Mutating a minibinder against a hemerythrin-like protein

The starting design was a 66-residue, four-helix minibinder that lay against a mostly helical face of its target, a hemerythrin-like domain-containing protein from the Bacteroidota/Chlorobiota group.

Target: MKHFNWKKIYDTGIVEIDKQHRHLFEIANAFYDELFSETSVPDNKKIFKILENLKDFSEFHCKYEKKIYPSEIVQQFFNIENMLVERIEELKDLYKSNNIIVLYGFAEFLRKWLLKHILILNAKDFKELLKKETFSLSCN

Starting binder: MKEEIIEFAKEAAKNGGSPEEAEEAVDRFLERVGLDSDDLSDAEKRALYEIVENYSDEFIDYLEEQ

Predicted structure:
């Protein structure tokens, strides 16, 4: 089962970011449960609702991150954010034509996107750049 | 066909693979269901490879080991 379980290594130490990342996992897990459960066929109406929720929350989350992290630093380490929303919109158009194989391809894309997004925020190089930027601002 | 796609995706999710195995798995699936790769859209081709390329991502593994 491609189900996310929260691990300590996912914690950024910023409470609201960690809360929002956990919520992204909850939405993704609802999606995986529908695709990979013992029931034989995904429910189209339920899938569409999950995708809308994922899109709306990911847009909210990305806007929140842009307020928390300096934009220049984020852009140096983080050039994958816009791909999720574009993929969801593409998927919704293709799924309307009952193209189920595209739906299962998206499941793997989503897993890798979420893990990379969350884990890069904890990378040593990213955290060191954040410390330098924050220290410089506080000295002014 | 729908059931065959769902079964293909569920089996790939269990087993993981390598890039070489991914291409062979896609070819075998297409032969089994009677499709030519030329009959697929670009999005369908991408999806087939996304389904079988669920192996460990080296960058994710590196990040998790930090």
């Amino acid at each position: 089962m491609k189900h996310f379980n929260w691990k300590k290594i996912y914690d950024t130490g910023i409470v609201e970011i960690d809360k929002q990342h956990r919520h992204l996992f909850e939405i993704a897990n609802a999606f995986y449960d529908e695709l990979f459960s013992e029931t034989s066929v995904p429910d189209n109406k339920k899938i569409f609702k999950i995708l809308e929720n994922l899109k709306d929350f990911s847009e909210f989350h990305c806007k929140y991150e842009k307020k928390i992290y300096p934009s220049e630093i984020v852009q140096q380490f983080f050039n994958i954010e816009n791909m999720l929303v574009e993929r969801i919109e593409e998927l919704k158009d293709l799924y309307k034509s009952n193209n189920i194989i595209v739906l299962y391809g998206f499941a793997e894309f989503l897993r890798k996107w979420l893990l990379k997004h969350i884990l890069i925020l904890n990378a040593k190089d990213f955290k060191e750049l954040l410390k330098k930027e924050t220290f410089s601002l506080s000295c002014n | 066909m729908k059931e065959e796609i769902i079964e293909f995706a569920k089996e790939a999710a269990k087993n993981g693979g390598s890039p070489e195995e991914a291409e062979e798995a896609v070819d075998r699936f297409l032969e089994r269901v009677g499709l030519d790769s030329d009959d697929l859209s670009d999005a369908e081709k991408r999806a087939l490879y996304e389904i079988v390329e669920n192996y460990s991502d080296e960058f994710i593994d590196y990040l998790e080991e930090q």

Binder helices 1 and 3 gathered around the target's hydrophobic I100, I101 and Y104, while helix 4 ran along target L115, K116, L119 and I120. Binder R46, E50 and D57 formed salt bridges with target E90, R87 and K116, respectively. Every structure and outcome here came from prediction, with no assay behind it. Each variant carried several binder mutations and was compared with the parent, the best design up to that point.

1. I6F, N54D and D57T changed an isoleucine resting on target I100 and Y104, an asparagine against target E108, and the aspartate paired with target K116. The predicted effect was strongly negative, and the binder had no reliable placement. D54 may have been repelled by E108, while threonine could not replace the salt bridge.

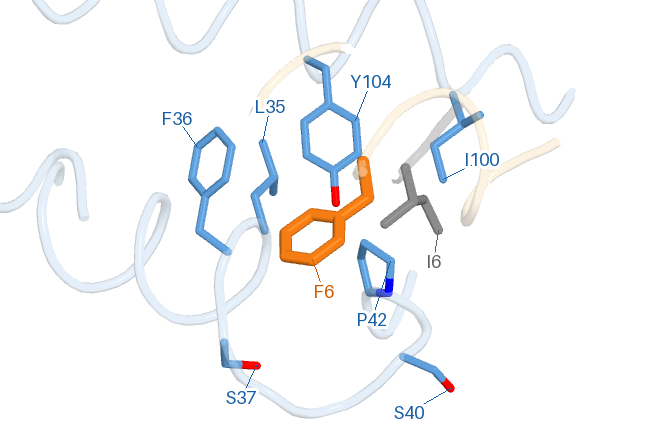
I6F overlaid on the parent's pose near target F36, I100 and Y104, with the old side chain gray, the new one orange and target residues blue. In every panel, a dashed line is a polar contact in that particular model; only those that persist from model to model count as bonds in the text.

2. L48F enlarged a helix 3 contact with target I101, and E64A trimmed a helix 4 side chain lying on target I9 and L119. The pair was computed to be highly unfavorable. No dependable pose emerged, perhaps because the ring crowded I101 or alanine left the other patch uncovered.

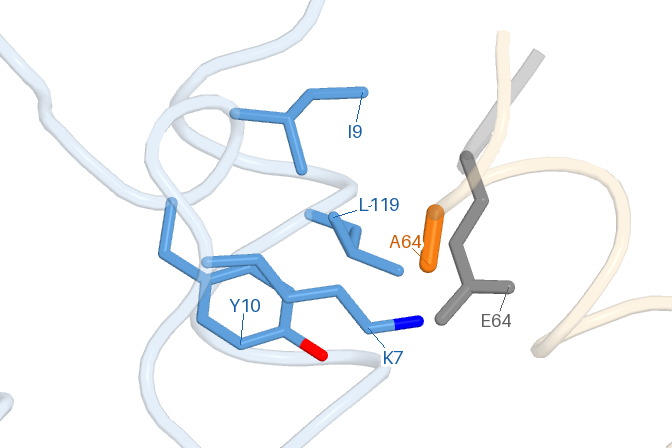
E64A beside target K7, I9, Y10 and L119.

3. I5L reshaped a contact with target I100 and I101, while E50L and D57Y replaced the acids paired with target R87 and K116. The predicted effect was large and negative, leaving the binding mode uncertain. Exchanging both salt bridges for bulky neutral groups may have been too costly.

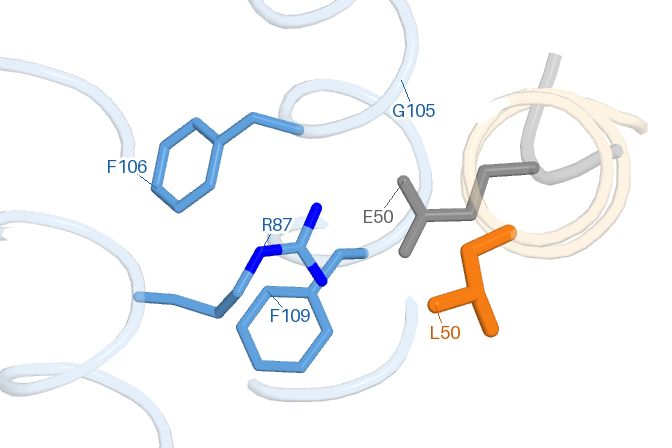
E50L overlaid on the parent's pose near target R87, G105 and F109.

4. A43T altered a helix 3 alanine that only grazed target E90, L94 and V102, and N54K altered the neighbor of target E108. This was computed to be very unfavorable. Lysine might have paired with E108, but no trustworthy complex formed, and the original contacts offered little explanation.

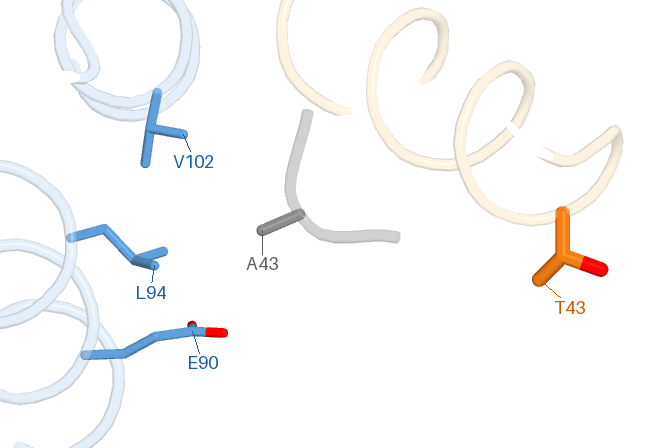
A43T overlaid on the parent's pose near target E90, L94 and V102.

5. L48F, at the contact with target I101, was combined with E50Q, which neutralized the glutamate touching target R87 and G105. The predicted effect was sharply negative, with no settled pose. Sharing L48F with variant 2 cast suspicion on the ring, although the lost charge could also have mattered.

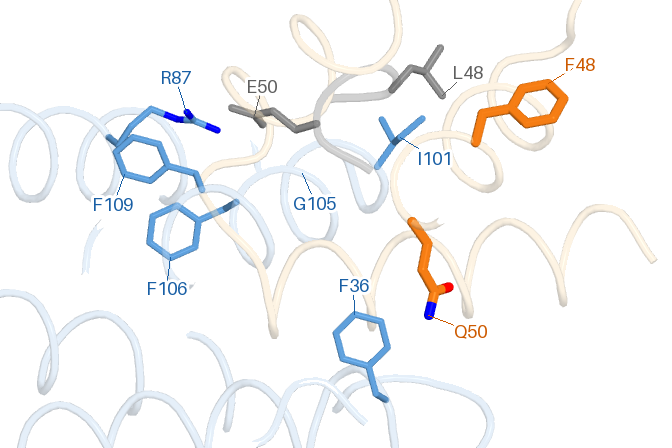
E50Q and L48F overlaid on the parent's pose near target R87, I101 and G105.

6. I6N put a polar group where isoleucine met target I100 and Y104, and A47V enlarged an alanine against target I101. Together they were computed to be strongly unfavorable, and the binder could not be placed reliably. An amide probably suited this greasy patch poorly, and valine may have lacked room.

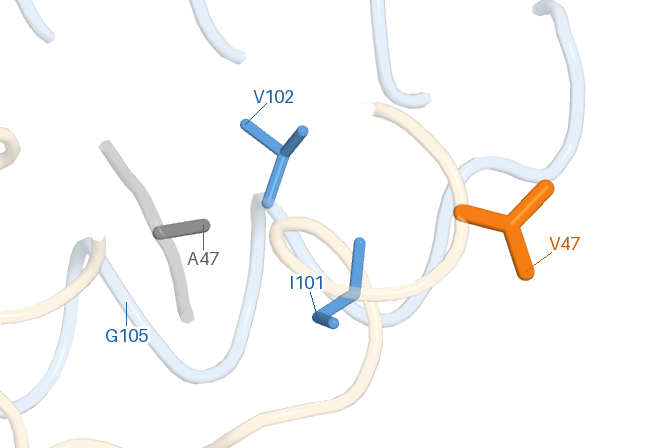
A47V overlaid on the parent's pose near target I101, V102 and G105.

7. K10I replaced a lysine that lay on target F36 and hydrogen-bonded to the backbone of target S37. E64D shortened the side chain against target I9 and L119. The predicted effect was heavily negative, and the pose became unclear. Isoleucine had no side-chain donor, and aspartate may have fallen short of its partners.

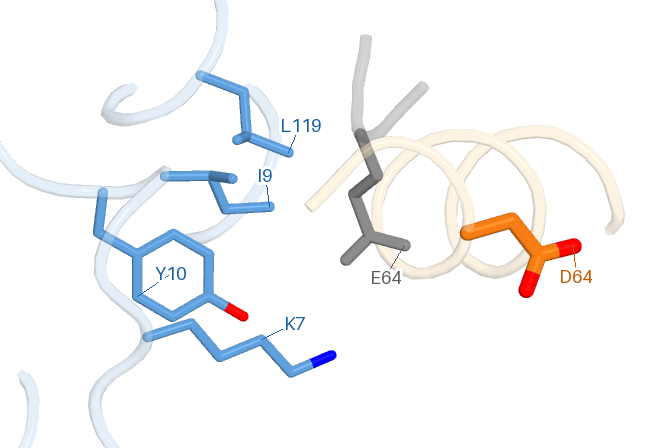
E64D overlaid on the parent's pose near target K7, I9 and L119.

8. K2F and N54L put hydrophobic groups at positions touching target I100 and E108, respectively. The variant was computed to be highly unfavorable and had no convincing placement. Leucine offered the E108 carboxylate no polar partner, which may have contributed.

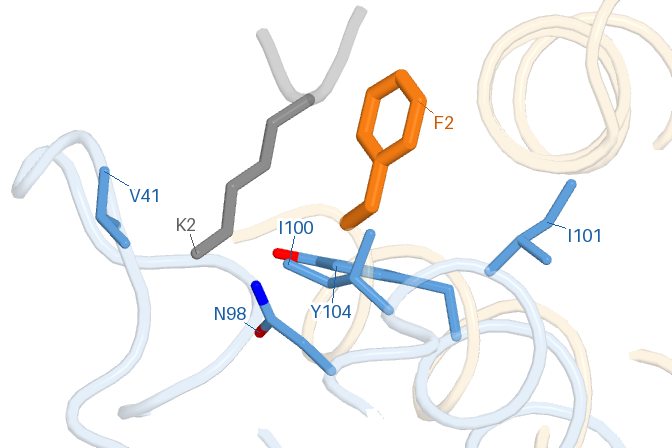
K2F overlaid on the parent's pose near target I100, I101 and Y104.

9. A13G, E44D and L48A all shortened side chains. Binder A13 had touched target K2, binder E44 had hydrogen-bonded to target N99, and both E44 and L48 had covered target I101. The predicted effect was strongly negative, without a defined pose. Thinner packing around I101 was a plausible cause, as was a glycine loosening helix 1.

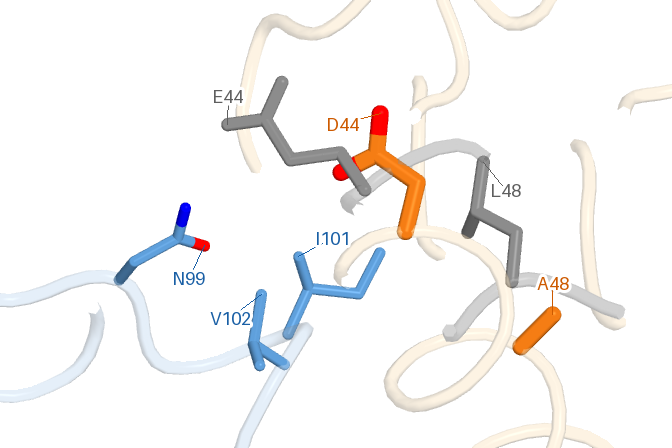
E44D and L48A overlaid on the parent's pose near target N99, I101 and V102.

10. I6A cut back the contact with target I100 and Y104, while A43W added bulk where alanine had brushed target E90, L94 and V102. This was computed to be very unfavorable. The arrangement was unresolved, possibly reflecting a cavity at one site or crowding at the other.

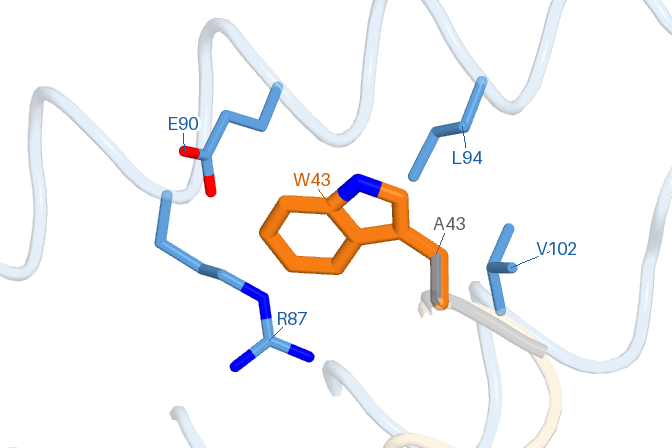
A43W beside target R87, E90, L94 and V102.

11. E24A changed a helix 2 residue with no lasting target contact, A47G removed the methyl against target I101, and I60V shortened a side chain among target K112, L115 and K116. The predicted effect was large and negative, and no reliable pose remained. Both interface mutations removed nonpolar surface that may have been needed.

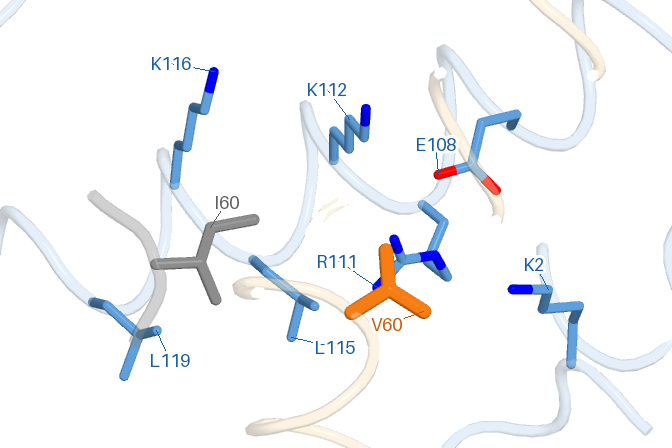
I60V overlaid on the parent's pose near target K112, L115 and K116.

12. V26I lay in helix 2, without steady target contact. E53G changed a loop residue whose backbone hydrogen-bonded to target K112, and Y55D replaced a tyrosine skimming target R111 and K112. The set was computed to be favorable and became the parent. Neither I26 nor G53 held a steady target contact, and D55 only grazed K112. Helix 1 rearranged its contacts: binder M1 reached target I100, binder K2 bonded to the target S37 backbone, and binder I5 met target Y104, while binder I6 and A9 left Y104 and binder K10 left target F36. A more flexible loop or an acid near the basic patch may have helped, but the new residues' contacts did not explain the gain.

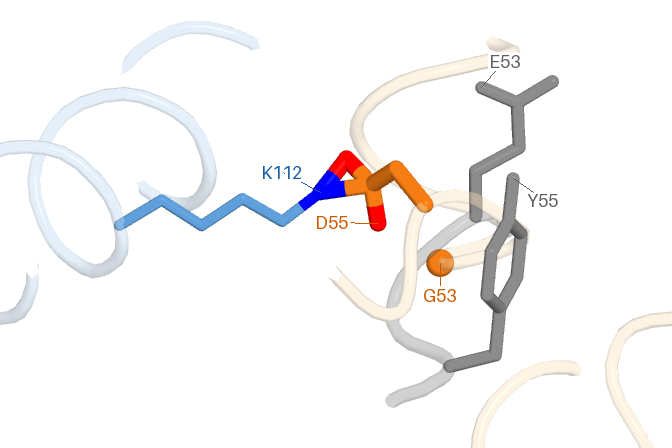
Y55D and E53G near target K112, with the two binders superposed.

13. E50D shortened the partner of target R87, F59I removed a ring lying on target K116 and I120, and Q66E changed the terminal residue against target A123. The predicted effect was negative. D50 kept the salt bridge, but the pose shifted, I59 and E66 made no steady contact, and binder I60 slipped off target K112 and K116. Binder Y62 also lost a hydrogen bond to target D125. The damage thus appeared to center on helix 4.

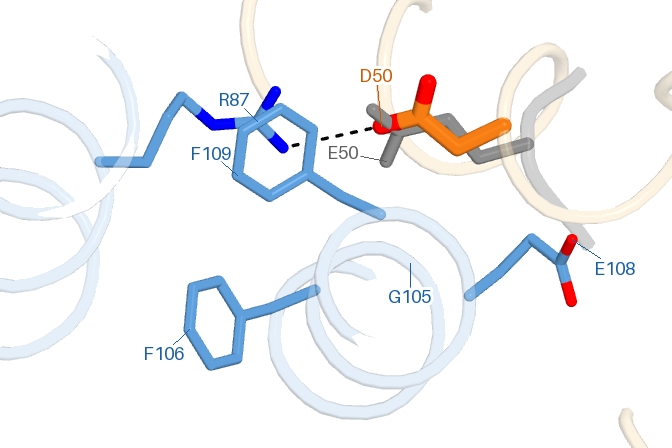
E50D beside target R87, G105 and F109.

14. L35N changed a loop leucine at the fringe of target I101, and A43K replaced an alanine now resting on target L94. The pair was computed to be strongly unfavorable, with no credible pose. Both put polar groups beside hydrophobic surface, which may have been the problem.

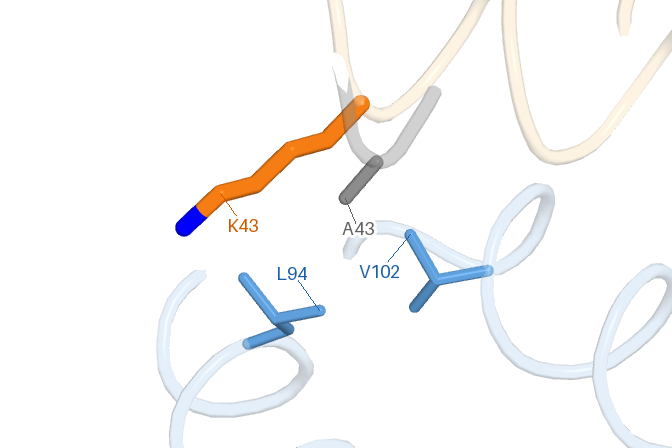
A43K beside target L94 and V102.

15. A9M in helix 1 and P19I in helix 2 changed residues that had no steady target contact in the parent. The predicted effect was positive, and both were carried forward. M9 packed against target F36 and Y104, while I19 stayed off the interface. Binder E50 moved from target R87 and G105 to E108, F109 and K112. Methionine's flexible nonpolar chain plausibly filled space by the two rings, although replacing proline may also have affected the fold.

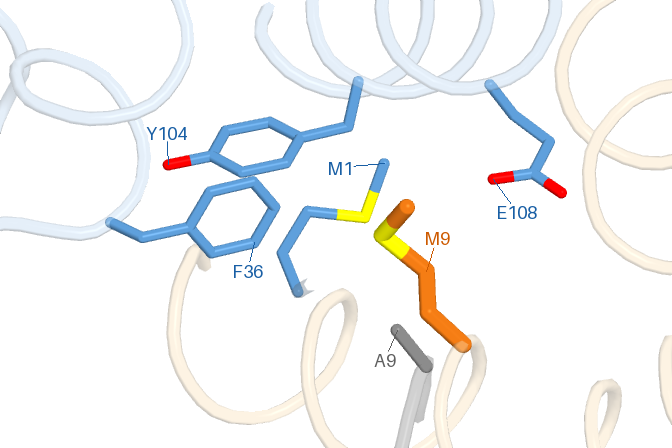
A9M beside target F36, Y104 and E108.

16. A43L enlarged the contact with target L94, and Q66E charged a terminus that now had no regular partner. This was computed to be unfavorable. L43 still touched L94, E66 hydrogen-bonded to the target K124 backbone, and binder E50 swapped its contact with target E108 for the salt bridge to R87. Leucine may have nudged helix 3, though the contacts gave no clear cause.

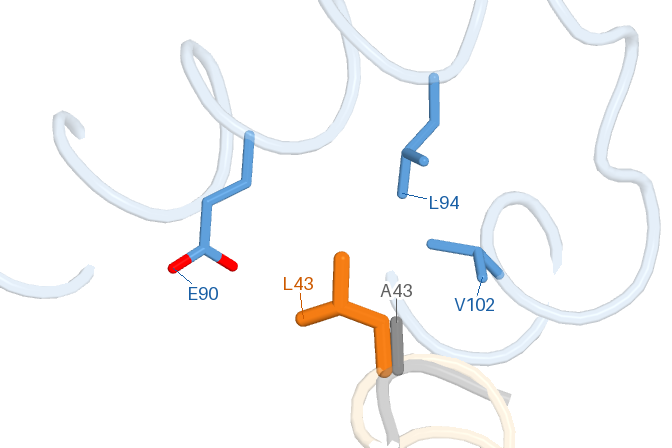
A43L beside target E90, L94 and V102.

17. E50T and D57N removed two acids. Binder E50 had lain on target E108 and F109, holding target K112 through a salt bridge and a backbone hydrogen bond. Binder D57 had paired with target R111 but sat close to the like-charged E108. The predicted effect was positive, giving a new parent. T50 kept the packing and backbone bond, N57 hydrogen-bonded to R111, and binder I51 gained contact with E108, although packing on target I100, L94 and R87 diminished. Less negative charge around E108 may have outweighed the lost salt bridges. Neutrality alone was no guarantee, since variants 1, 3 and 5 had also removed these acids, with other substitutions and an earlier parent.

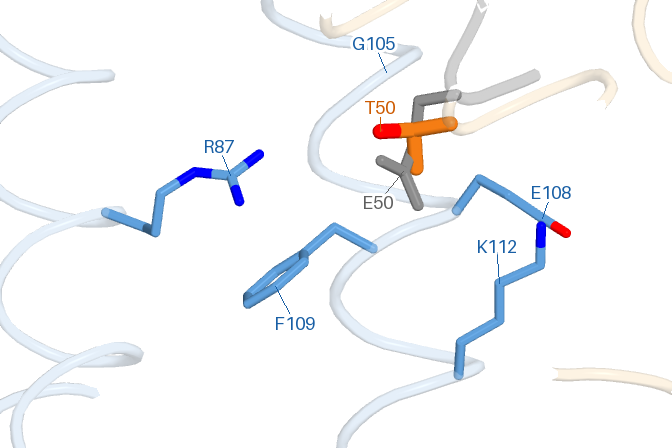
E50T beside target E108, F109 and K112.

18. E44L replaced the glutamate bonded to target N99, I60W enlarged the contact with target L115 and K116, and Q66Y altered the free terminus. They were computed to be highly unfavorable, and the pose lost definition. Leucine could not keep the hydrogen bond, and tryptophan may have been too large for its site.

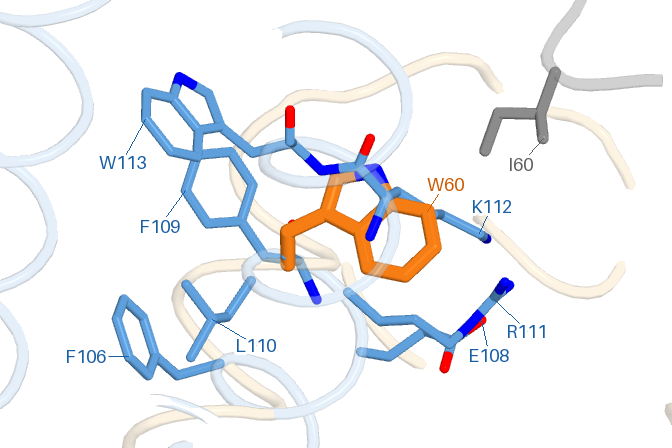
I60W overlaid on the parent's pose near target E108, R111 and K112.

19. K2A removed a lysine hydrogen-bonded to the backbone of target S37 and S40. R46K changed an arginine paired with target E90 and close to target R87. The predicted effect was strongly negative, with no dependable placement. Helix 1 may have lost its tether to the target loop, and lysine may have met E90 less well.

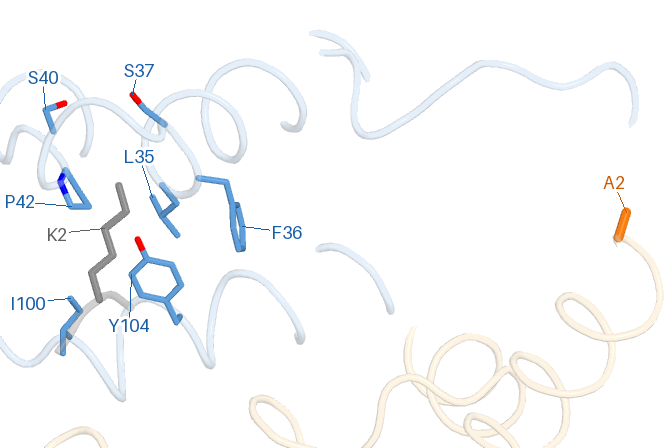
K2A overlaid on the parent's pose near target F36, S37 and S40.

The best design was variant 17, carrying A9M, P19I, V26I, E50T, E53G, Y55D and D57N. It was computed to be far more favorable than the start, with a confidently modelled interface.

Final binder: MKEEIIEFMKEAAKNGGSIEEAEEAIDRFLERVGLDSDDLSDAEKRALYTIVGNDSNEFIDYLEEQ

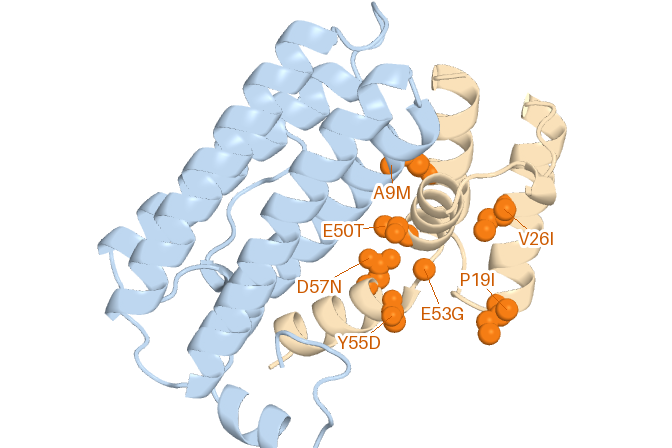
The whole final complex, with the target pale blue, the binder pale orange and side chains that differ from the start as orange spheres.

No mutation was tested alone, so the preferences at individual positions remained inferences. The predictions favored nonpolar cover on target F36, I101 and Y104, supplied by binder M1, I5, I6, M9, F29, a small A47 and a medium-sized L48. They also favored aromatic F59 and aliphatic I60 and L63 along target L115, K116, L119 and I120. Around these patches, the preferred design had long polar side chains: binder K2 to the target S37 and S40 backbone, E44 to target N99, R46 to target E90, and E64 to target K7. Near target E108, R111 and K112, it had compact neutral residues, namely binder T50, G53 and N57.

The predictions argued against enlarging binder A43, resizing I6, A47, L48 or I60, replacing N54, or giving up the side chains of K2, E44 and F59. Overall, they favored keeping the packed contacts, filling the space beside target F36 and Y104, and limiting negative charge near target E108.